Side-chain substitutions in an antibody Fv designed against a Bacillota cupin domain

The target is a cupin domain from Bacillota, with the sequence: MVVKLNNMEKQVRSELKGGKGDIHFLNCVSKDTIPNCRLLSYMTIPPEGSIGEHEHVEETECYVIKSGKGVVIDNGKKIDISAGDVVITGNGDVHSVINTENEDLEILAFIVLN

The starting Fv, its heavy chain (HC) and light chain (LC) each numbered sequentially, is: VH: QVQLQESGPGLVKPSETLSLTCTVSGFSVSRGIWHWVRQAPGKGLEWLGVIYRDGSTDYNTPFTSRLTISVDTSKNQFSLKLSSVTAADTAVYYCARTGSLAFDHWGQGTLVTVSS VL: EIVLTQSPDFQSVTPKEKVTITCRASQSVIFLLHWYQQKPDQSPKLLIKHANELHSGIPSRFSGSGSGTDFTLTINSLEAEDAATYYCQQSFSDLETFGQGTKLEIK

Backbone model:
């Protein structure tokens, strides 16, 4: 099965998890397409945009940084991220992500159910 | 609901160690990010330091050699030790929790006086 | 170190008027700037987080604005109970800092 870029569902989420600005999603698959995966999406976080602090329960979220730079708040610690980095947030941990730069922060995100 | 309460001696002699405990209720101390903030009489707020969930710390620059923040998970507490105190360390000491990088819960504050 | 400079240091204010307090950061903190109210002999209380987000339970007459280096706390239609000292605080740096405070008194 191949999902073409032009056929992906576009979605805009404002103030996601209490963050700033509009986060642009390209949802690569519907919720039930991949077993034990409830999200596989490209996310674009605009300059000074953010996804607010949130907890993952009985799941693991992974961010693969495609381009840009920013900061992840990983259980309260501010950690710089850039293209090529991978952020993994496990069961019971909290995180948020902030675009600290003038360019879009582009992330491939997926969530695996435990 | 989350509640924080400072405790410890109100009077400390110069050159000794100031030691305070913050008792946390309604929330597990192992799940939070905990700060100490102080306020000298008639002065503004001064951030002292933080302890993260992994036990690592960041301290404000003037305190890096004198300050220790630690957690006791068995008592659901975190603590402050400030060594070699002087009259300049006389202040109200607050414990606080970070939520979304802001101090969303504060203890009531405890006055510590450094005097002979 | 990021220095936060508040203006004014002190203001005598009339009830029902609009009050603005500013906070200037020595370098950009993006939106990681928070506002606290402290009444005499009380702990600080969070008013505004992330520059403009009203904290739960805070009256809607309080608002915040700004980004980068310049931030404003606004009290729309001041009430007598708003007499207090107000602090800004940045959490962008691991070395967190407060502004020097702005004291509001009722005329």
């Amino acid at each position: 099965m191949v999902v073409k870029l032009n056929n992906m569902e576009k979605q805009v989420r404002s103030e996601l998890k209490g963050g700033k600005g509009d986060i642009h999603f390209l949802n690569c698959v519907s919720k039930d397409t991949i077993p034990n995966c409830r999200l596989l999406s490209y996310m674009t976080i605009p300059p000074e945009g953010s996804i607010g602090e949130h907890e993952h329960v009985e799941e693991t979220e992974c961010y693969v940084i495609k381009s840009g730079k920013g900061v992840v708040i990983d259980n309260g610690k501010k950690i710089d991220i850039s293209a090529g980095d991978v952020v993994i947030t496990g069961n019971g941990d909290v995180h948020s992500v902030i675009n600290t730069e003038n360019e879009d922060l582009e992330i491939l995100a997926f969530i695996v159910l435990n | 609901q989350v509640q924080l309460q400072e405790s410890g001696p109100g009077l400390v002699k110069p050159s000794e160690t100031l030691s305070l405990t913050c008792t946390v209720s309604g929330f597990s101390v192992s799940r939070g990010i905990w700060h100490w903030v102080r306020q000298a009489p008639g002065k503004g707020l001064e951030w002292l330091g933080v302890i993260y969930r992994d036990g690592s710390t960041d301290y404000n620059t003037p305190f890096t050699s004198r300050l220790t923040i630690s957690v006791d998970t068995s008592k659901n507490q975190f603590s402050l030790k400030l060594s070699s105190v002087t009259a300049a360390d006389t202040a109200v000491y607050y414990c606080a929790r970070t939520g979304s990088l802001a101090f969303d819960h504060w203890g009531q504050g405890t006055l510590v006086t450094v005097s002979s | 170190e990021i220095v936060l400079t508040q203006s004014p240091d002190f203001q005598s204010v009339t009830p029902k008027e609009k009050v603005t307090i500013t906070c200037r950061a020595s370098q950009s903190v993006i939106f990681l700037l928070h506002w606290y109210q402290q009444k005499p002999d009380q702990s600080p209380k969070l008013l505004i987080k992330h520059a403009n987000e009203l904290h739960s339970g805070i009256p809607s007459r309080f608002s915040g604005s700004g980004s980068g280096t310049d931030f404003t706390l606004t009290i729309n239609s001041l009430e007598a109970e708003d007499a207090a000292t107000y602090y800004c605080q940045q959490s962008f740096s691991d070395l967190e800092t407060f502004g020097q405070g702005t004291k509001l008194e009722i005329k």

All structures and effects described here are computed predictions, and none has been confirmed by experiment.

The first step, HC Y52D in CDR-H2, is predicted to weaken binding. It replaces a large aromatic side chain with a short acidic one. Neither the starting design nor the variant can be placed reliably on the target, so no contact accounts for the difference, and the start remains the working design.

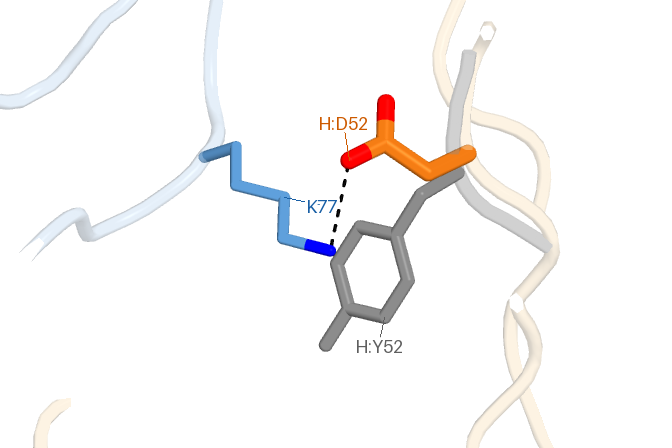
HC Y52D near target Lys77, with the old binder laid onto the new pose; the old side chain is gray, the new one orange and the target's residues blue. These views use one predicted model apiece and draw its polar contacts as dashes; the text goes by what most predictions agree on, which may be fewer bonds.

With HC R31S in CDR-H1, predicted affinity is lower. The loop gives up a long, positively charged side chain for a small hydroxyl group, but the binding mode is uncertain both before and after. Arginine is retained.

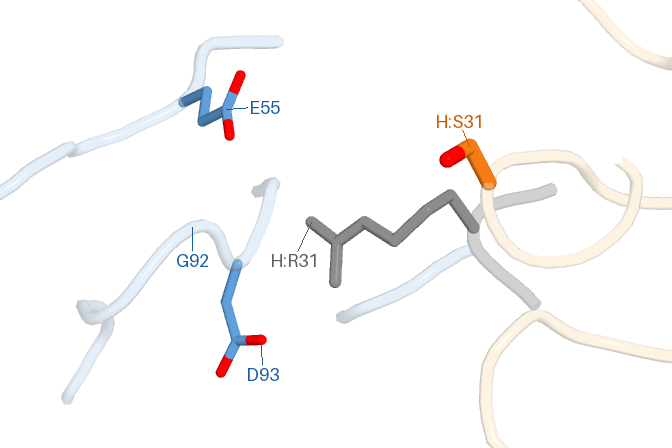
HC R31S with target Glu55, Gly92 and Asp93.

The next step combines HC D54W, HC L101S and LC S93E, and predicted binding is reduced. CDR-H2 trades an acid for a bulky ring, CDR-H3 loses a hydrophobic side chain and CDR-L3 gains a negative charge. With no dependable pose and no swap tested alone, the cause cannot be assigned, and all three are dropped.

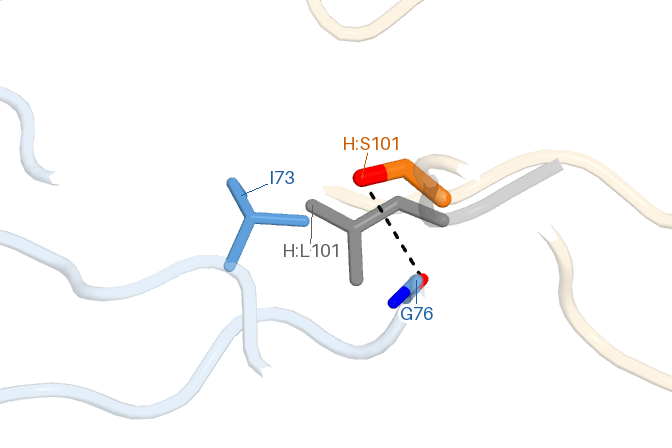
HC L101S with target Ile73 and Gly76, the old binder laid onto the new pose.

HC R53Q in CDR-H2 lowers predicted affinity and is set aside. Glutamine is still polar but lacks the charge and reach of arginine. Whether either property matters is unclear, since neither version settles into a defined complex.

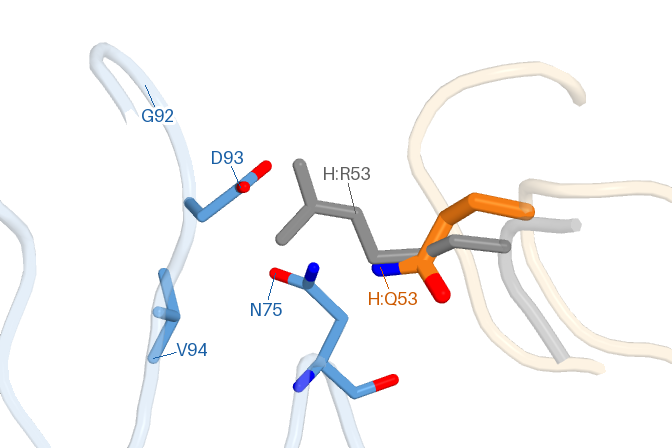
HC R53Q beside target Asn75, Gly92, Asp93 and Val94.

Together, HC S56E, LC F31E and LC F92W are predicted to weaken binding. They add acids to CDR-H2 and CDR-L1, the latter at the expense of a phenyl ring, and enlarge an aromatic residue in CDR-L3. The interface remains unresolved and offers no explanation, and none of the swaps is kept.

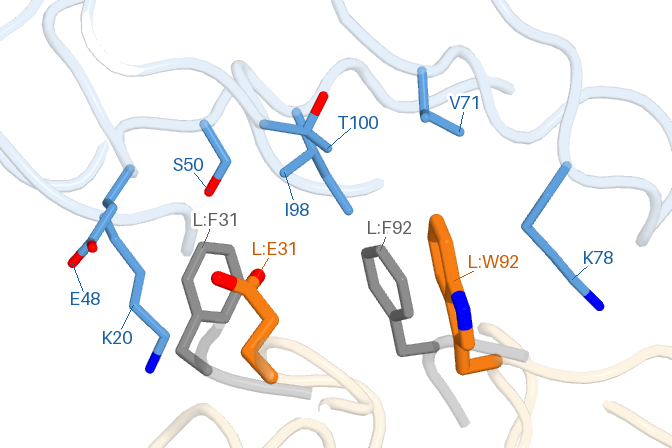
LC F31E and F92W among target Lys20, Glu48, Ser50, Val71, Lys78, Ile98 and Thr100.

For HC S56Q alone, predicted binding is reduced. This lengthens a polar CDR-H2 side chain without adding charge, which may indicate a preference for the compact serine, although there is no trustworthy pose to support that reading. The working design is still the starting sequence.

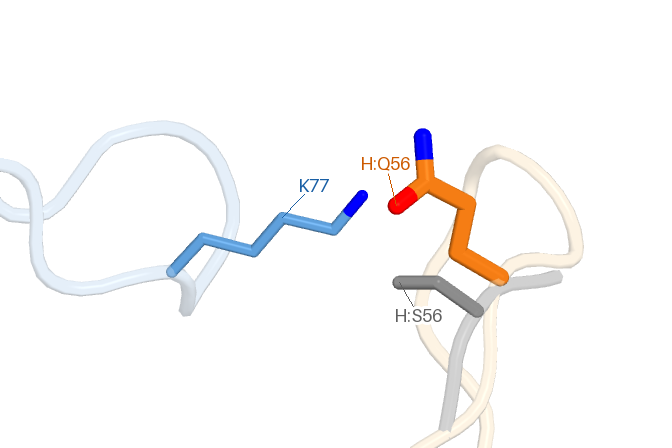
HC S56Q with target Lys77.

LC F92L in CDR-L3 is predicted to strengthen binding. The Fv now takes up a defined position on the target, with LC Leu92 only grazing target Lys78. So light a contact suggests that the benefit comes from removing a bulky ring and letting the loop seat itself, more than from anything leucine touches. The swap enters the working design.

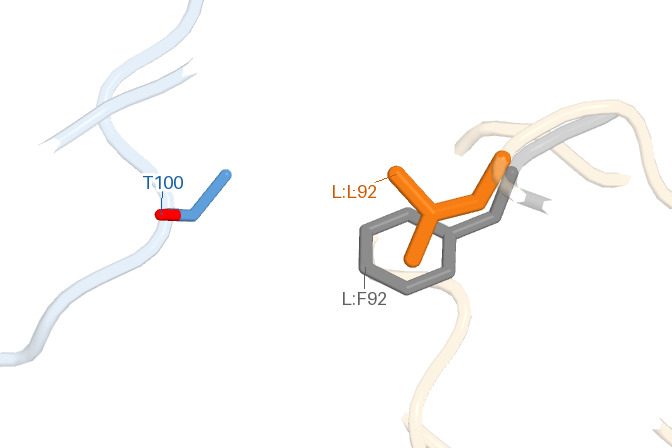
LC F92L with target Thr100.

Further along CDR-L3, LC E96W gives lower predicted affinity. In the working design, LC Glu96 forms a salt bridge with target Lys78, whereas the tryptophan variant can no longer be placed with confidence. Loss of the charge pair, the added bulk or both may be responsible. Glutamate stays.

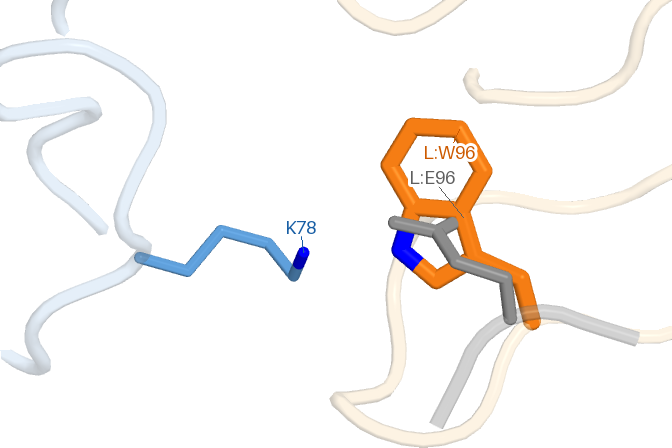
LC E96W with target Lys78.

With HC I33T in CDR-H1, predicted binding is greatly improved. HC Ile33 rests against target Asn75, while threonine, similarly branched but bearing a hydroxyl, forms a hydrogen bond to that residue's backbone. Further hydrogen bonds appear from the backbone of HC Ser100 to target Glu53 and from the backbone of LC Ser93 to target Lys78. A small polar group seems to suit this target loop better than a hydrocarbon, and may let the neighboring CDRs settle as well. I33T is carried forward alongside LC F92L.

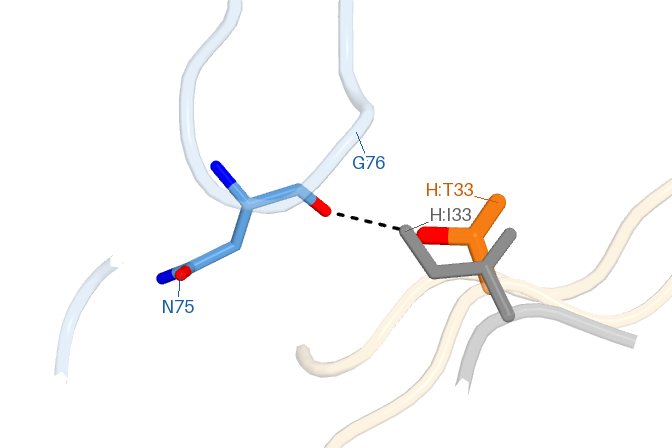
HC I33T beside target Asn75 and Gly76.

LC F31R in CDR-L1 is predicted to weaken binding sharply. LC Phe31 lies against target Lys20, Ser50 and Ile98, and with arginine in its place the complex loses its defined pose. The ring plausibly covers the nonpolar surface of the isoleucine and the lysine's carbon chain, whereas arginine would bring a positive charge toward that same lysine. Phenylalanine is retained.

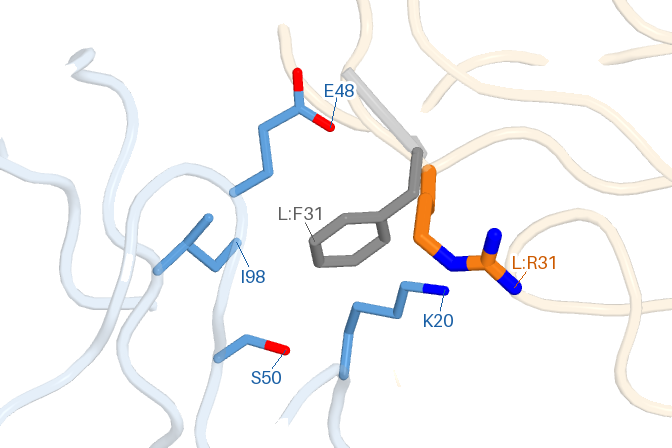
LC F31R with target Lys20, Glu48, Ser50 and Ile98.

When HC T33N, HC T98S and LC L95Q are made together, predicted affinity is lower. HC Asn33 preserves the hydrogen bond to the backbone of target Asn75, and the other two positions, in CDR-H3 and CDR-L3, have no persistent contact with the target in either form. The differences arise elsewhere. LC Asp94 gains a salt bridge to target Lys78, but HC Arg31 loses its salt bridge to target Glu55, HC Tyr52 its packing against target Gly76, and HC Arg53 its hydrogen bond to the backbone of target Gly92. The heavy chain appears to sit less well, though no single swap can be blamed, and the set is discarded.

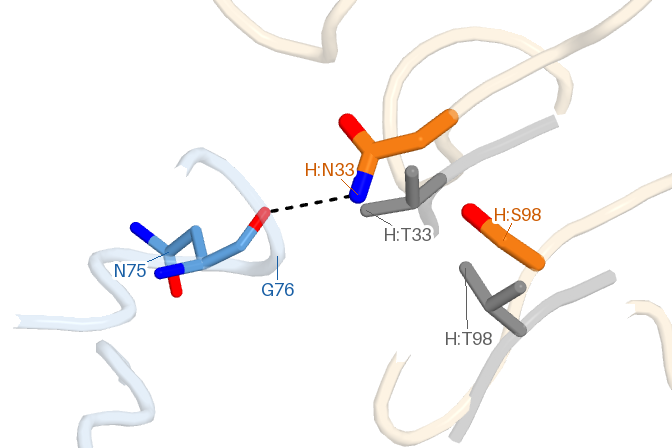
HC T33N and T98S with target Asn75 and Gly76.

The combination of HC Y52F, HC G99T and LC L95P yields higher predicted affinity. Contacts at the swapped positions stay much the same: HC Phe52 lies against target Gly76 and Lys77 as tyrosine does, HC Thr99 in CDR-H3 brushes target Glu53 as glycine does, and LC position 95 still has no lasting contact. Around target Lys78, however, the partners change. A backbone hydrogen bond from LC Leu92 and a salt bridge from LC Asp94 replace those from LC Ser93 and LC Glu96. The bond between HC Ser100 and target Glu53 is also lost. Proline restricts the backbone and may reshape CDR-L3, but its contribution cannot be separated from the others. All three swaps join the working design.

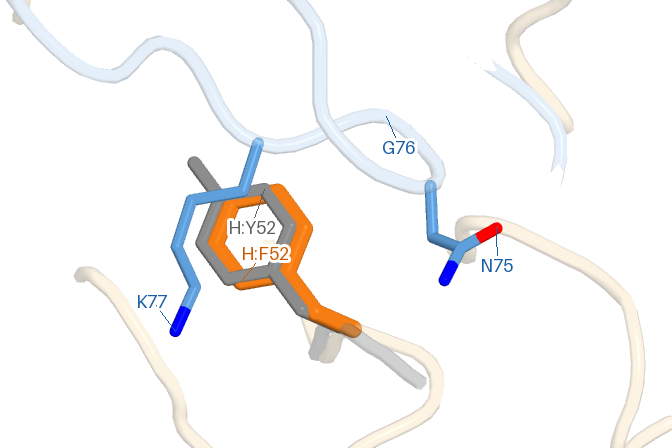
HC Y52F with target Asn75, Gly76 and Lys77.

HC D58E in CDR-H2 leaves predicted binding essentially unchanged. The swap keeps the charge and adds a methylene group, and neither acid engages the target consistently, which fits the neutral result. The working design keeps aspartate.

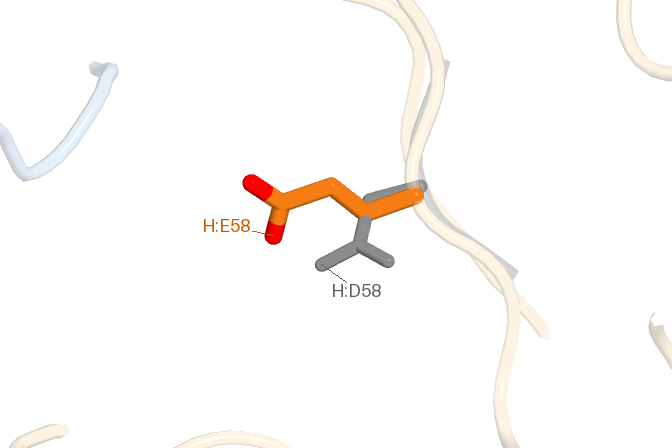
HC D58E, with no target residue near enough to be drawn.

Returning to CDR-L3, LC L92W is predicted to weaken binding. Tryptophan maintains the backbone hydrogen bond to target Lys78 and adds packing against target Val71 and Thr100. HC Arg53 also gains a salt bridge to target Asp93, while LC Ile30 loses its contact with target Glu48. These changes do not readily explain the decline. Because leucine also outperforms phenylalanine here, a large ring may simply be hard to accommodate, and leucine stays.

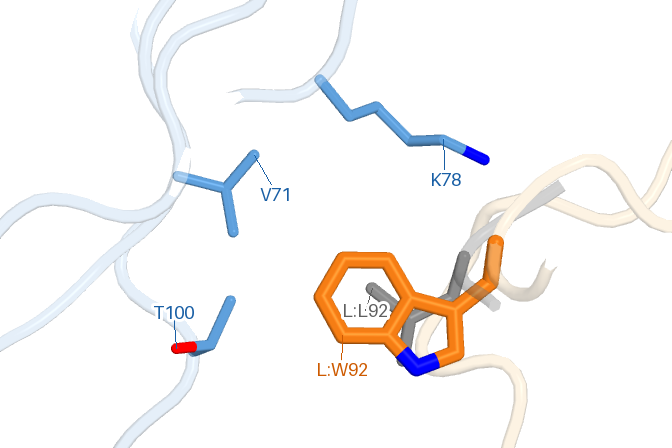
LC L92W with target Val71, Lys78 and Thr100.

Predicted affinity is lower with LC D94H in the same loop. The salt bridge from LC Asp94 to target Lys78 becomes a hydrogen bond from histidine. LC Glu96 recovers its own salt bridge to the lysine, but the backbone bond from LC Leu92 disappears. A largely neutral ring is probably a poorer partner for this lysine than a carboxylate, and the swap is not adopted.

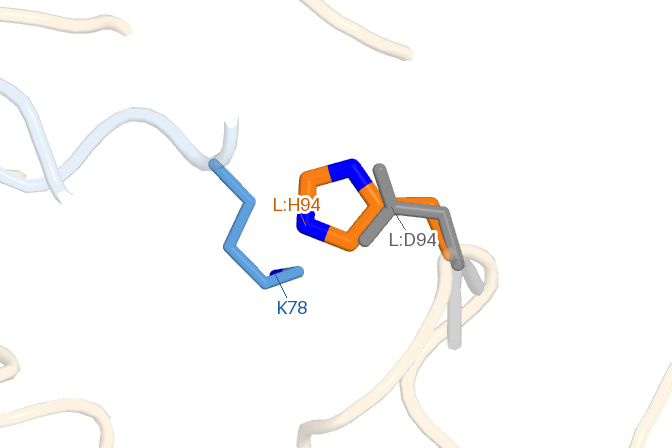
LC D94H with target Lys78.

A step comprising HC S56R, LC N52E and LC S93H reduces predicted binding. HC Ser56 hydrogen-bonds to target Lys77, whereas arginine lies along that lysine and reaches target Asp74, forming a salt bridge and a hydrogen bond to its backbone. HC Asp58 takes over the salt bridge to target Lys77 from HC Asp54, which ends up near the like charge of target Asp74, and HC Arg53 gains packing against target Val94. In CDR-L2, the hydrogen bond from LC Asn52 to target Lys20 is lost, with glutamate finding no stable partner. LC Phe31 also parts from target Ser50, while LC position 93 only skims target Lys78 in either form. Charge repulsion and the light-chain losses may outweigh the gains, but the individual effects are unresolved. The working design is unaltered.

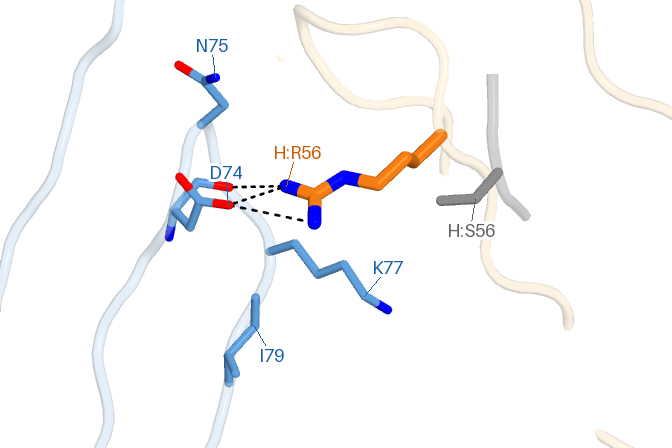
HC S56R among target Asp74, Asn75, Lys77 and Ile79.

With LC E53T in CDR-L2, predicted affinity is about the same. LC Glu53 forms a salt bridge with target Lys20, which threonine scarcely reaches. That bridge therefore seems to add little, as is common when the attraction between surface charges is offset by the cost of displacing water. Glutamate is retained.

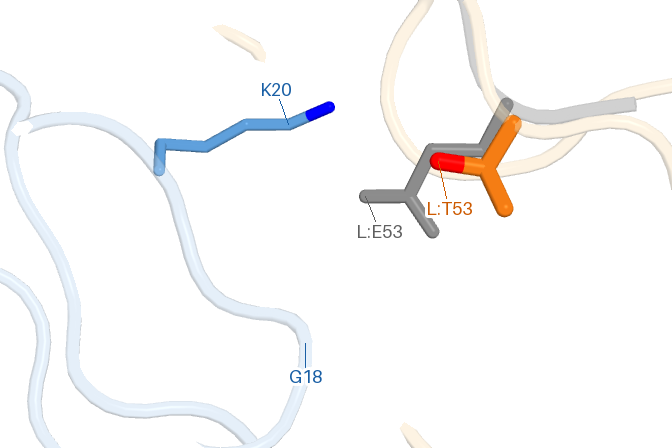
LC E53T with target Gly18 and Lys20.

The best design overall carries HC I33T, Y52F and G99T with LC F92L and L95P. Its predicted binding is far stronger than that of the start, and its interface is modelled with confidence. Its sequence is: VH: QVQLQESGPGLVKPSETLSLTCTVSGFSVSRGTWHWVRQAPGKGLEWLGVIFRDGSTDYNTPFTSRLTISVDTSKNQFSLKLSSVTAADTAVYYCARTTSLAFDHWGQGTLVTVSS VL: EIVLTQSPDFQSVTPKEKVTITCRASQSVIFLLHWYQQKPDQSPKLLIKHANELHSGIPSRFSGSGSGTDFTLTINSLEAEDAATYYCQQSLSDPETFGQGTKLEIK

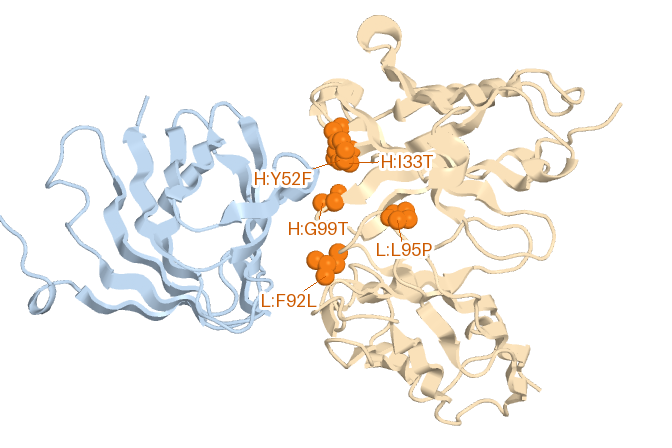
The whole final complex, with the target in pale blue, the binder in pale orange and the side chains that differ from the start as orange spheres.

On the heavy chain, the predictions favor a close fit to the target segment from Ile73 to Lys78. The clearest gain comes from a small hydrogen-bonding threonine at HC 33, although its bond to target Asn75 is not among the contacts identified in the final complex. An aromatic ring at HC 52 covers target Gly76 and Lys77 and appears not to need a hydroxyl. HC Asp54 and Ser56 give that lysine acidic and polar partners, while hydrophobic HC Leu101 rests on target Ile73 and Lys78. Arginine is preferred to the neutral replacements tried at HC 31, where it pairs with target Glu55, and at HC 53, where it meets target Asn75 and the backbone of Gly92.

On the light chain, the predictions favor phenylalanine at LC 31 against target Lys20, Ser50 and Ile98, flanked by nonpolar LC Ile30 and Leu32. Target Lys78 is best served by an acid at LC 94 and the backbone of LC Ser91 and Leu92. Target Lys20 receives polar contacts from the LC His50 backbone, LC Asn52 and LC Glu53, though the last tolerates threonine. The modelled results argue against arginine at LC 31, large aromatic rings at LC 92 or 96, and histidine in place of the acid at LC 94. They also caution against larger side chains that add contacts while displacing existing ones, since a new contact does not by itself raise predicted affinity.